Mutating a nanobody against a phage head vertex assembly chaperone

The target is a head vertex assembly chaperone from an unclassified Caudoviricetes phage, possibly just one domain of it.

Target sequence: MNLETFEETIHDQLTRLGGEVVSTVKPETRGYTVKLSVDSDMYDVTKFYTESDVATYSPQLVRAQVTNLYKALCQKVLDRNVGEGVLCLM

Starting nanobody, numbered sequentially along the chain: QVQLQESGGGLVQAGGSLRLSCAASGTISRILIAGWYRQAPGKEREFVATINSRGRTAYADSVKGRFTISRDNAKNTVYLQMNSLKPEDTAVYYCAVRVSSYDLDAYWGQGTQVTVSS

Folding the sequences together gives this model.
């Protein structure tokens, strides 16, 4: 997919998952770092995507990867501070 | 074991209001995180609202200002007050709770139908 569709896919999936999670897609030398964060970046998770990954991955695959990152972020919040985040039930 | 029972769904005209309830029973010391999700026909399940054990809330943009999540810890019950209902709010509404930080998954209710007619 193109970069615009990739960013929209990530944003749409986080909207469906909920919890006030913010995403950023930061350009790097040969790809993009996707960061999911909550509580003004107090908790975050990241995944690197190459330019080839973005170009070749389906929206369905990216949605699954975002869901896994979201669950990891949720677990960090729960491990560190039970009940402060309004994160995921998914 | 935790069981969730949703109630309060039904048919309502656009602009109307409904209040959903989700009563949790079974082996529960407390609800850490609770929320509501909804699924319209032919669509994926989507987030509506969550509330944590300290009362902090989050809402989907589509429902902000119209829906209010609340909880009654003494009754282990979670509520969703839905005002200014629109036909696009038509869906099956599911409640979910997380009762331990060690659980991999939340407990889910069976869903209650909300239908908003124009």
């Amino acid at each position: 997919m193109n970069l615009e569709t990739f960013e929209e896919t990530i944003h749409d999936q986080l909207t469906r998952l909920g919890g006030e999670v913010v995403s950023t897609v930061k350009p790097e030398t040969r790809g993009y770092t996707v960061k999911l964060s909550v509580d003004s970046d107090m908790y975050d998770v990241t995944k690197f995507y190459t330019e080839s990954d973005v170009a070749t991955y389906s929206p369905q695959l990216v949605r699954a990867q975002v869901t896994n990152l979201y669950k990891a972020l949720c677990q960090k919040v729960l491990d560190r501070n039970v009940g402060e985040g309004v994160l995921c039930l998914m | 074991q935790v069981q969730l029972q949703e109630s309060g769904g039904g048919l309502v005209q656009a602009g109307g209001s409904l209040r959903l309830s989700c009563a949790a029973s079974g082996t529960i010391s407390r609800i850490l995180i609770a929320g509501w999700y909804r699924q319209a026909p032919g669509k994926e399940r989507e987030f509506v609202a969550t509330i944590n054990s300290r009362g902090r809330t989050a809402y989907a943009d589509s429902v902000k200002g119209r829906f209010t999540i609340s909880r009654d810890n003494a009754k282990n019950t979670v509520y969703l007050q839905m005002n200014s209902l629109k036909p696009e709010d038509t869906a099956v509404y599911y409640c979910a709770v997380r009762v331990s930080s060690y659980d991999l998954d939340a407990y889910w209710g069976q869903g209650t139908q909300v239908t908003v007619s124009s």

Every structure and outcome here comes from computation, and none from an experiment.

Q: What does G35N do to the starting nanobody?

A: It is predicted to be deleterious. G35, in CDR1, only grazes target L89, and with asparagine there is no reliable model of the complex. A polar side chain may fit poorly beside that leucine. The starting design remains the current lead.

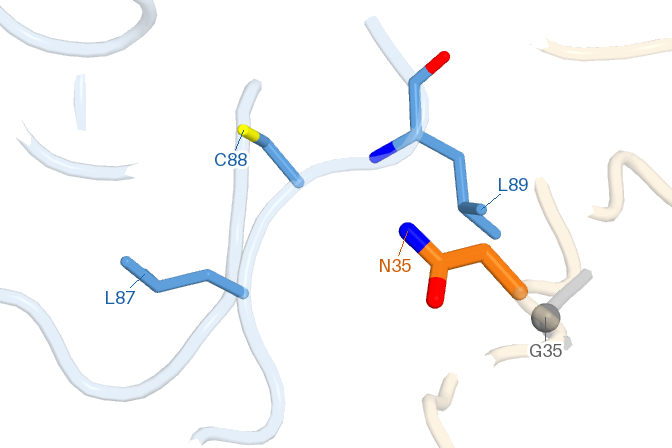
G35N laid onto the earlier pose near target L87, C88 and L89, with the old side chain gray, the new one orange and target residues blue. These views use one predicted model apiece and draw its polar contacts as dashes; the text goes by what most predictions agree on, which may be fewer bonds.

Q: How does I33V, also in CDR1, compare?

A: The prediction is neutral. Isoleucine rests against target L89, while the smaller valine meets V86, L87 and L89 in the target's C-terminal loop. Binder T50 and R98 gain hydrogen bonds to that loop's backbone and R56 reaches target L87, but binder A106 loses L89. The rearrangement brings no net gain, so it is not kept.

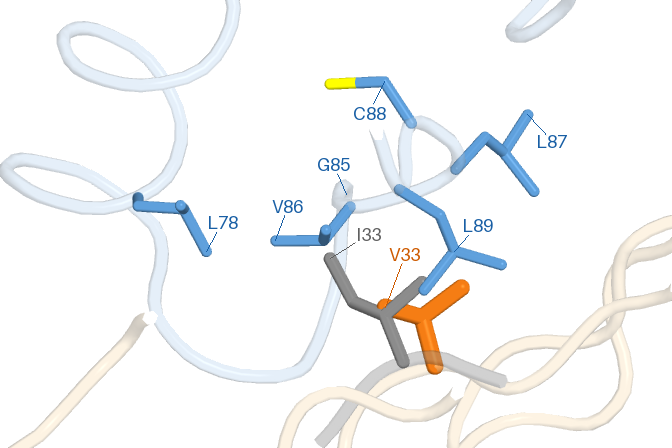
I33V with target L78 and G85 through L89.

Q: And I33T at the same position?

A: This mutation is predicted to be deleterious, and no dependable binding pose emerges. Threonine has nearly valine's shape, with a hydroxyl replacing a methyl. Since valine is tolerated, polarity next to target L89 is the likely problem.

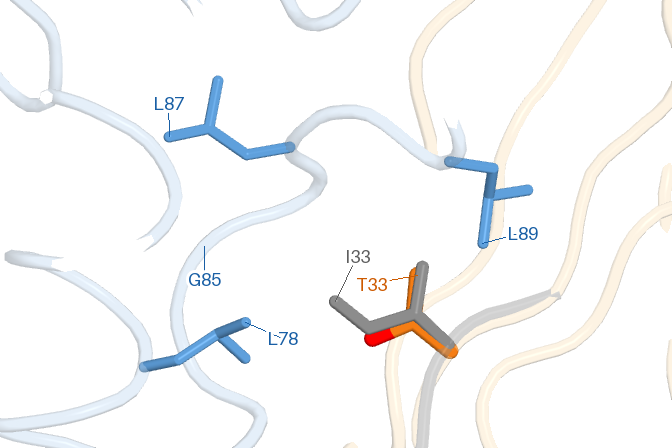
I33T placed on the earlier pose beside target L78, G85, L87 and L89.

Q: What happens with S101G in CDR3?

A: A deleterious effect is predicted. The serine only brushes target Q75 and L78, yet the glycine variant cannot be placed confidently on the target. Such faint contacts do not explain the result.

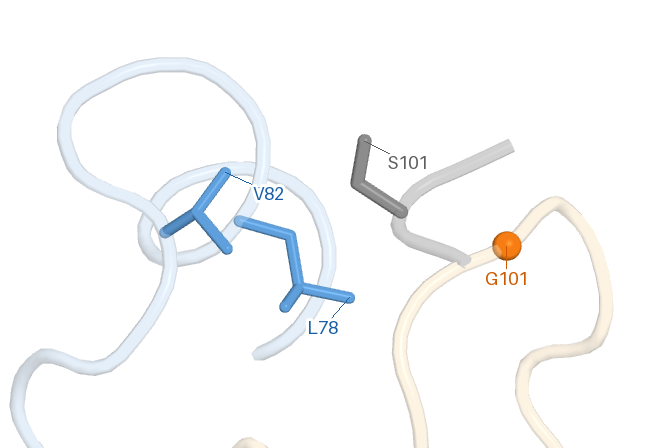
S101G with target L78 and V82.

Q: What about T50W in CDR2?

A: It is predicted to be deleterious. T50 sits just within reach of target L89, and tryptophan leaves the binding pose uncertain. Although the neighborhood is hydrophobic, there is probably too little room for so large a ring.

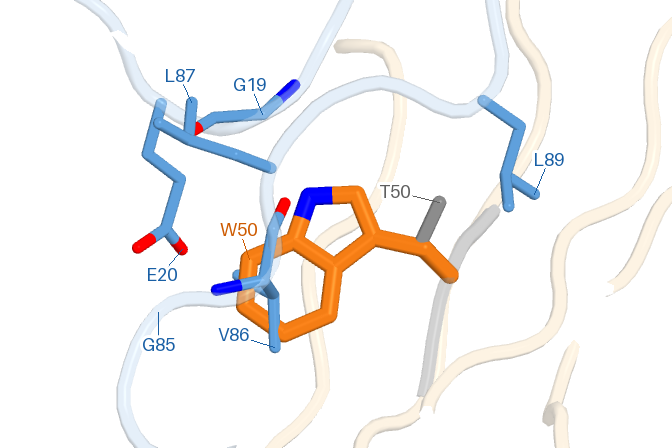
T50W overlaid on the earlier pose among target G19, E20, G85, V86, L87 and L89.

Q: What does combining I33V/S101G do?

A: Together they are predicted to be beneficial. V33 again lies against target V86, L87 and L89, and G101 makes no lasting contact. Binder R30 gains a salt bridge to target E84, L32 settles against target G83, and N52 hydrogen bonds to the G85 backbone, while A106 loses L89.

Neither mutation helps alone, so the gain belongs to the pair. Perhaps a more flexible CDR3 pays off only once the smaller valine lets the loops reseat. This variant becomes the current lead.

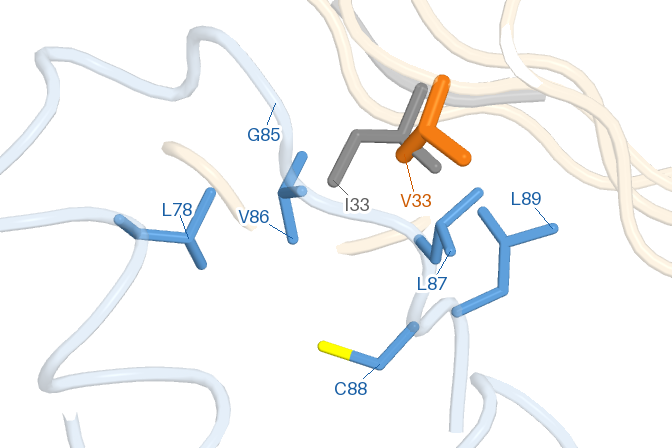
The I33V mutation of the pair, with target L78 and G85 through L89.

Q: How does the current lead respond to V33E?

A: The mutation is predicted to be strongly deleterious. Valine's hydrophobic contacts with target V86, L87 and L89 give way to an unreliable model. Burying a charge there is probably costly, in keeping with the threonine result.

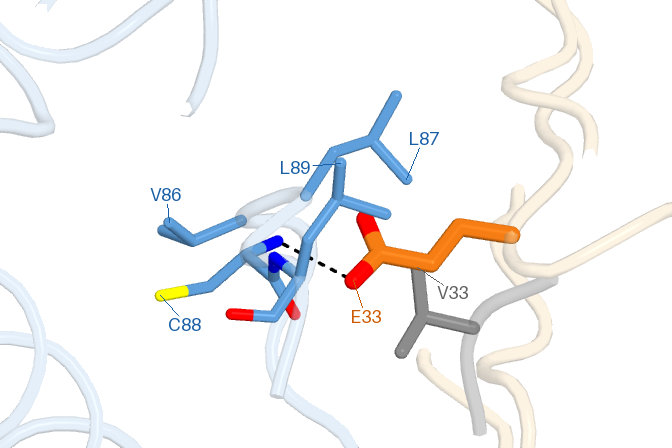
V33E with target V86, L87, C88 and L89.

Q: What is the effect of R30K in CDR1?

A: It is predicted to be neutral. Lysine keeps arginine's salt bridge to target E84, suggesting that either positive side chain serves. Binder L32 picks up contact with E84, while S53 loses its hydrogen bond to it. The current lead keeps R30.

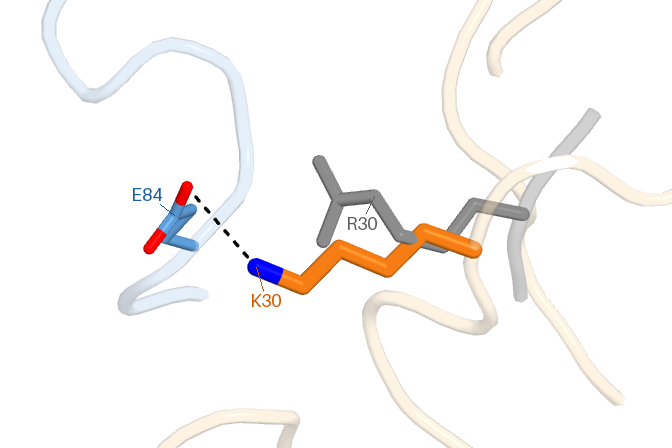
R30K with target E84.

Q: And R30N/S53W, spanning CDR1 and CDR2?

A: The pair is predicted to be strongly deleterious. Binder R30 and S53 both engage target E84, by a salt bridge and a hydrogen bond respectively, and the variant has no trustworthy pose. Lost charge, added bulk or both could be responsible, since neither mutation is tested alone.

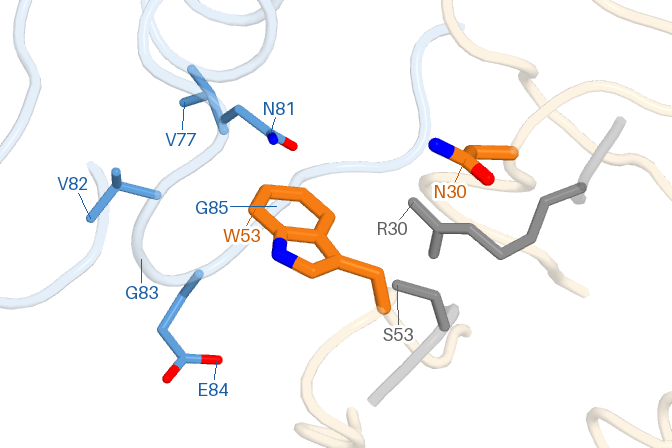
R30N/S53W with target V77 and N81 through G85.

Q: What does A58S do in CDR2?

A: The predicted effect is beneficial. Alanine simply rests against target E20, whereas serine keeps that contact and adds a hydrogen bond. A small hydroxyl is a natural partner for a carboxylate, which plausibly explains the gain. S58 joins the current lead.

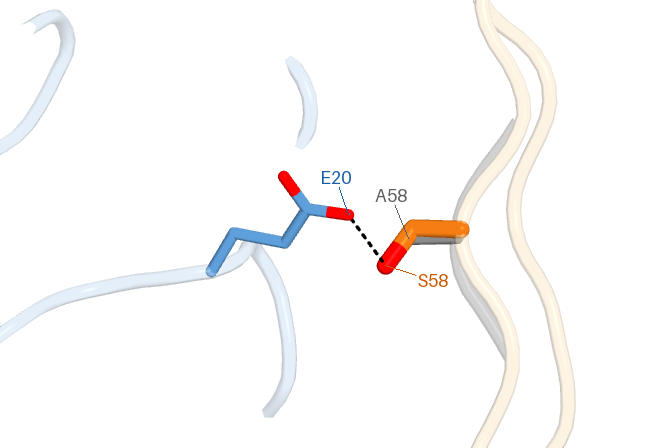
A58S with target E20.

Q: How does A96N, at the base of CDR3, fare?

A: It is predicted to be strongly deleterious. Alanine's methyl sits against target L89, and with asparagine no convincing complex forms in the model. As at binder position 35, a larger, polar group seems ill suited to this leucine's surroundings.

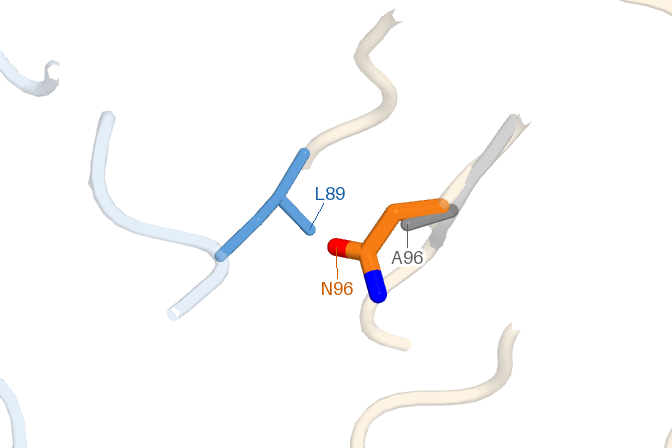
A96N laid onto the earlier pose beside target L89.

Q: What about T57I in CDR2?

A: This mutation is predicted to be beneficial. Threonine and isoleucine both only skim target E20, so the contacts offer no explanation. Isoleucine might steady the strand that presents binder R56 and S58, though that is a guess. I57 is carried into the current lead.

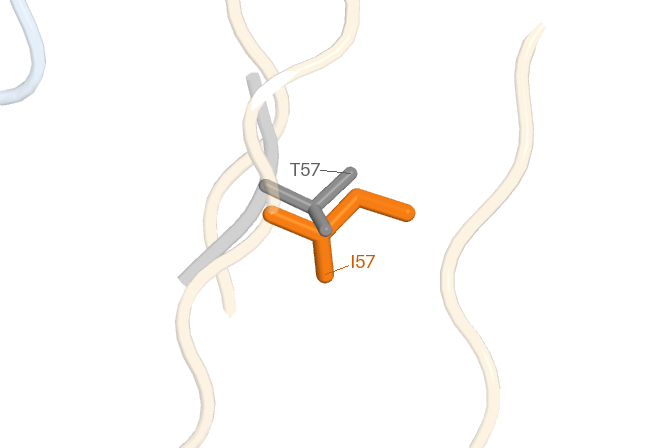
T57I, with no target residue close enough to draw.

Q: What follows from R54K in CDR2?

A: A neutral outcome is predicted. Lysine lies against target E84 and G85 just as arginine does, so a long, positive side chain of either kind appears adequate. R54 stays.

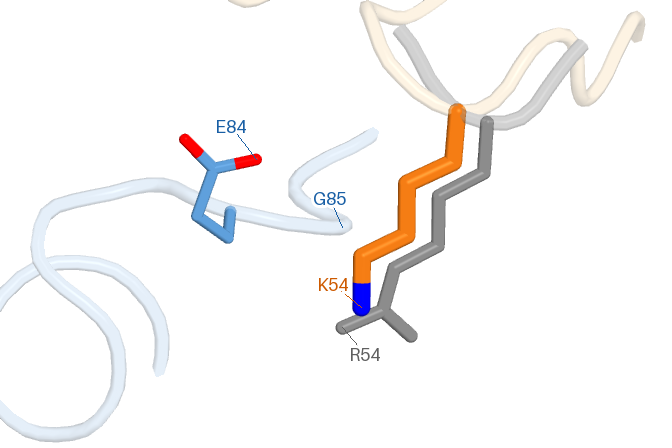
R54K with target E84 and G85.

Q: And S29T in CDR1?

A: It is predicted to be neutral. Neither residue holds a contact with the target, so the extra methyl probably has little to affect. The current lead is unchanged.

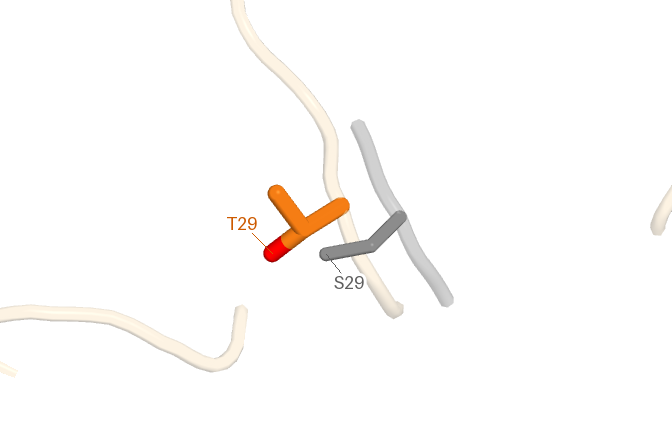
S29T, with no target residue near enough to show.

Q: What happens with R56L in CDR2?

A: The prediction is strongly deleterious. Arginine forms a salt bridge with target E20 and also leans on target L87, while the leucine variant has no well-defined pose. Leucine could offer hydrophobic contact, but it likely lacks the reach and charge this spot needs.

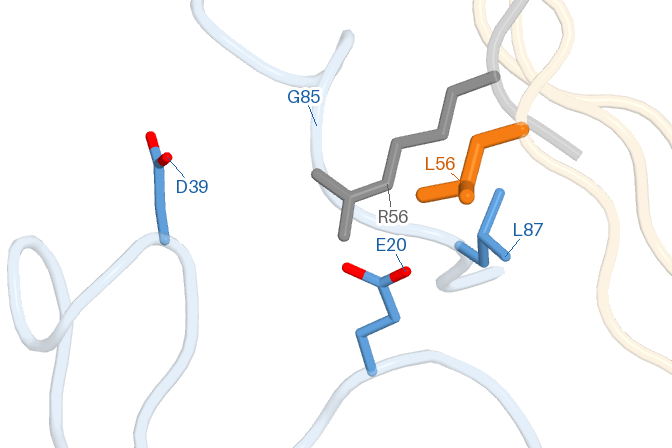
R56L with target E20, D39, G85 and L87.

Q: How does S58T compare with the current lead?

A: It is predicted to be strongly deleterious, even though threonine preserves both the contact and the hydrogen bond with target E20. The changes lie elsewhere in CDR2: N52 loses its hydrogen bond to the target G85 backbone, and R54 leaves G85 and forms a salt bridge with E84. The added methyl may nudge the loop out of position, though the contacts hardly account for so large a drop.

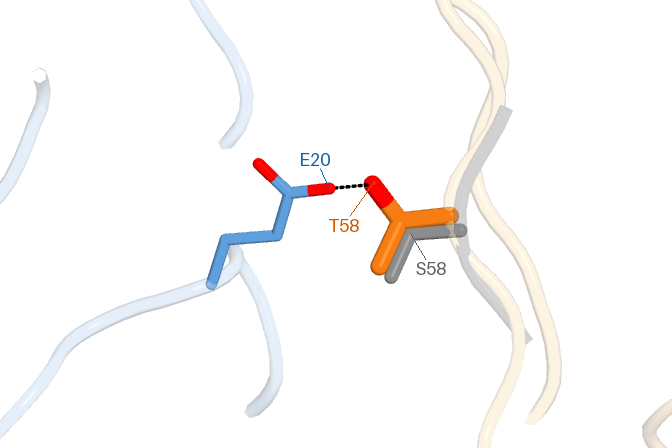
S58T with target E20.

Q: What does L32W/G35A do in CDR1?

A: This variant is predicted to be strongly deleterious. In the current lead, L32 rests on target G83 and G35 is just in range of target L89. With both enlarged, the model finds no secure pose. Crowding is a plausible cause, but it cannot be assigned to either mutation.

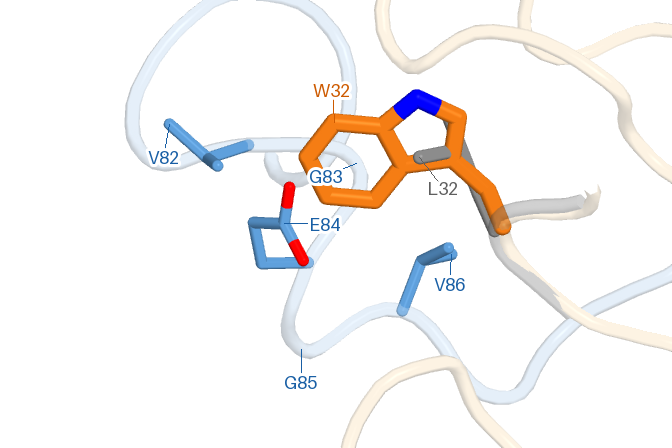
L32W placed on the earlier pose near target V82 through V86.

Q: And I57P in CDR2?

A: Proline is predicted to be strongly deleterious. Isoleucine has only marginal contact with target E20, yet replacing it leaves the complex unresolved. Proline lacks a backbone NH and restricts the chain's geometry, so it may distort the strand between binder R56 and S58.

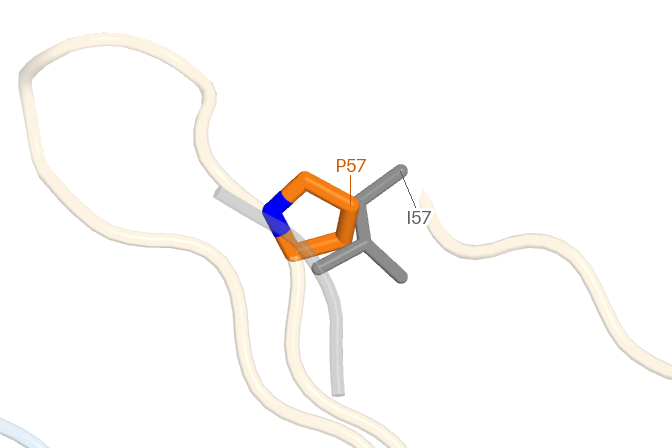
I57P, with no target residue close enough to draw.

The best design overall carries I33V/T57I/A58S/S101G. It is predicted to be a large improvement on the start, and its interface is modelled with confidence.

Final nanobody: QVQLQESGGGLVQAGGSLRLSCAASGTISRILVAGWYRQAPGKEREFVATINSRGRISYADSVKGRFTISRDNAKNTVYLQMNSLKPEDTAVYYCAVRVSGYDLDAYWGQGTQVTVSS

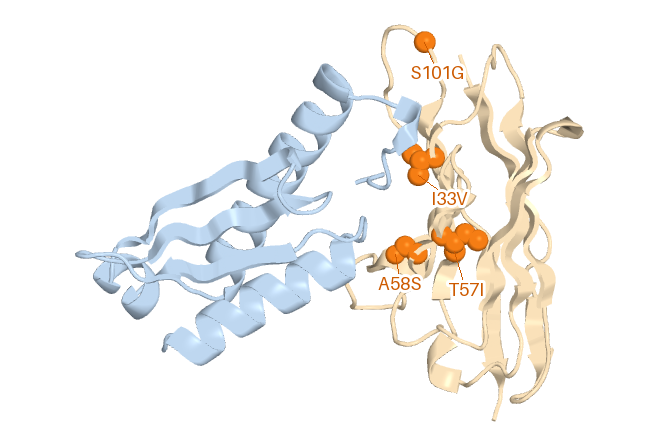
The final complex, with the target pale blue, the binder pale orange and side chains that differ from the start as orange spheres.

The predictions favor a close, hydrophobic fit around the target's C-terminal loop, especially L87 and L89. Binder position 33 does best with valine, paired with glycine at 101, and nearby G35, T50 and A96 are best left small. Binder Y37, R98, L104 and W108 extend this surface across target L78, L89 and M90. Framework E44 and F47 hold target R16 through a salt bridge and a backbone hydrogen bond. These supporting residues are never mutated, so their importance is inferred from contacts alone.

The target's acidic residues call for positive charges and small hydrogen bond donors. Around target E84 and G85, the models accept arginine or lysine at binder positions 30 and 54, alongside N52 and S53. At target E20, they favor binder R56 and S58, with isoleucine between them. They disfavor new polar or charged groups beside target L89, tryptophan at binder position 50, leucine at 56, proline at 57, and even one extra methyl on the serine at 58.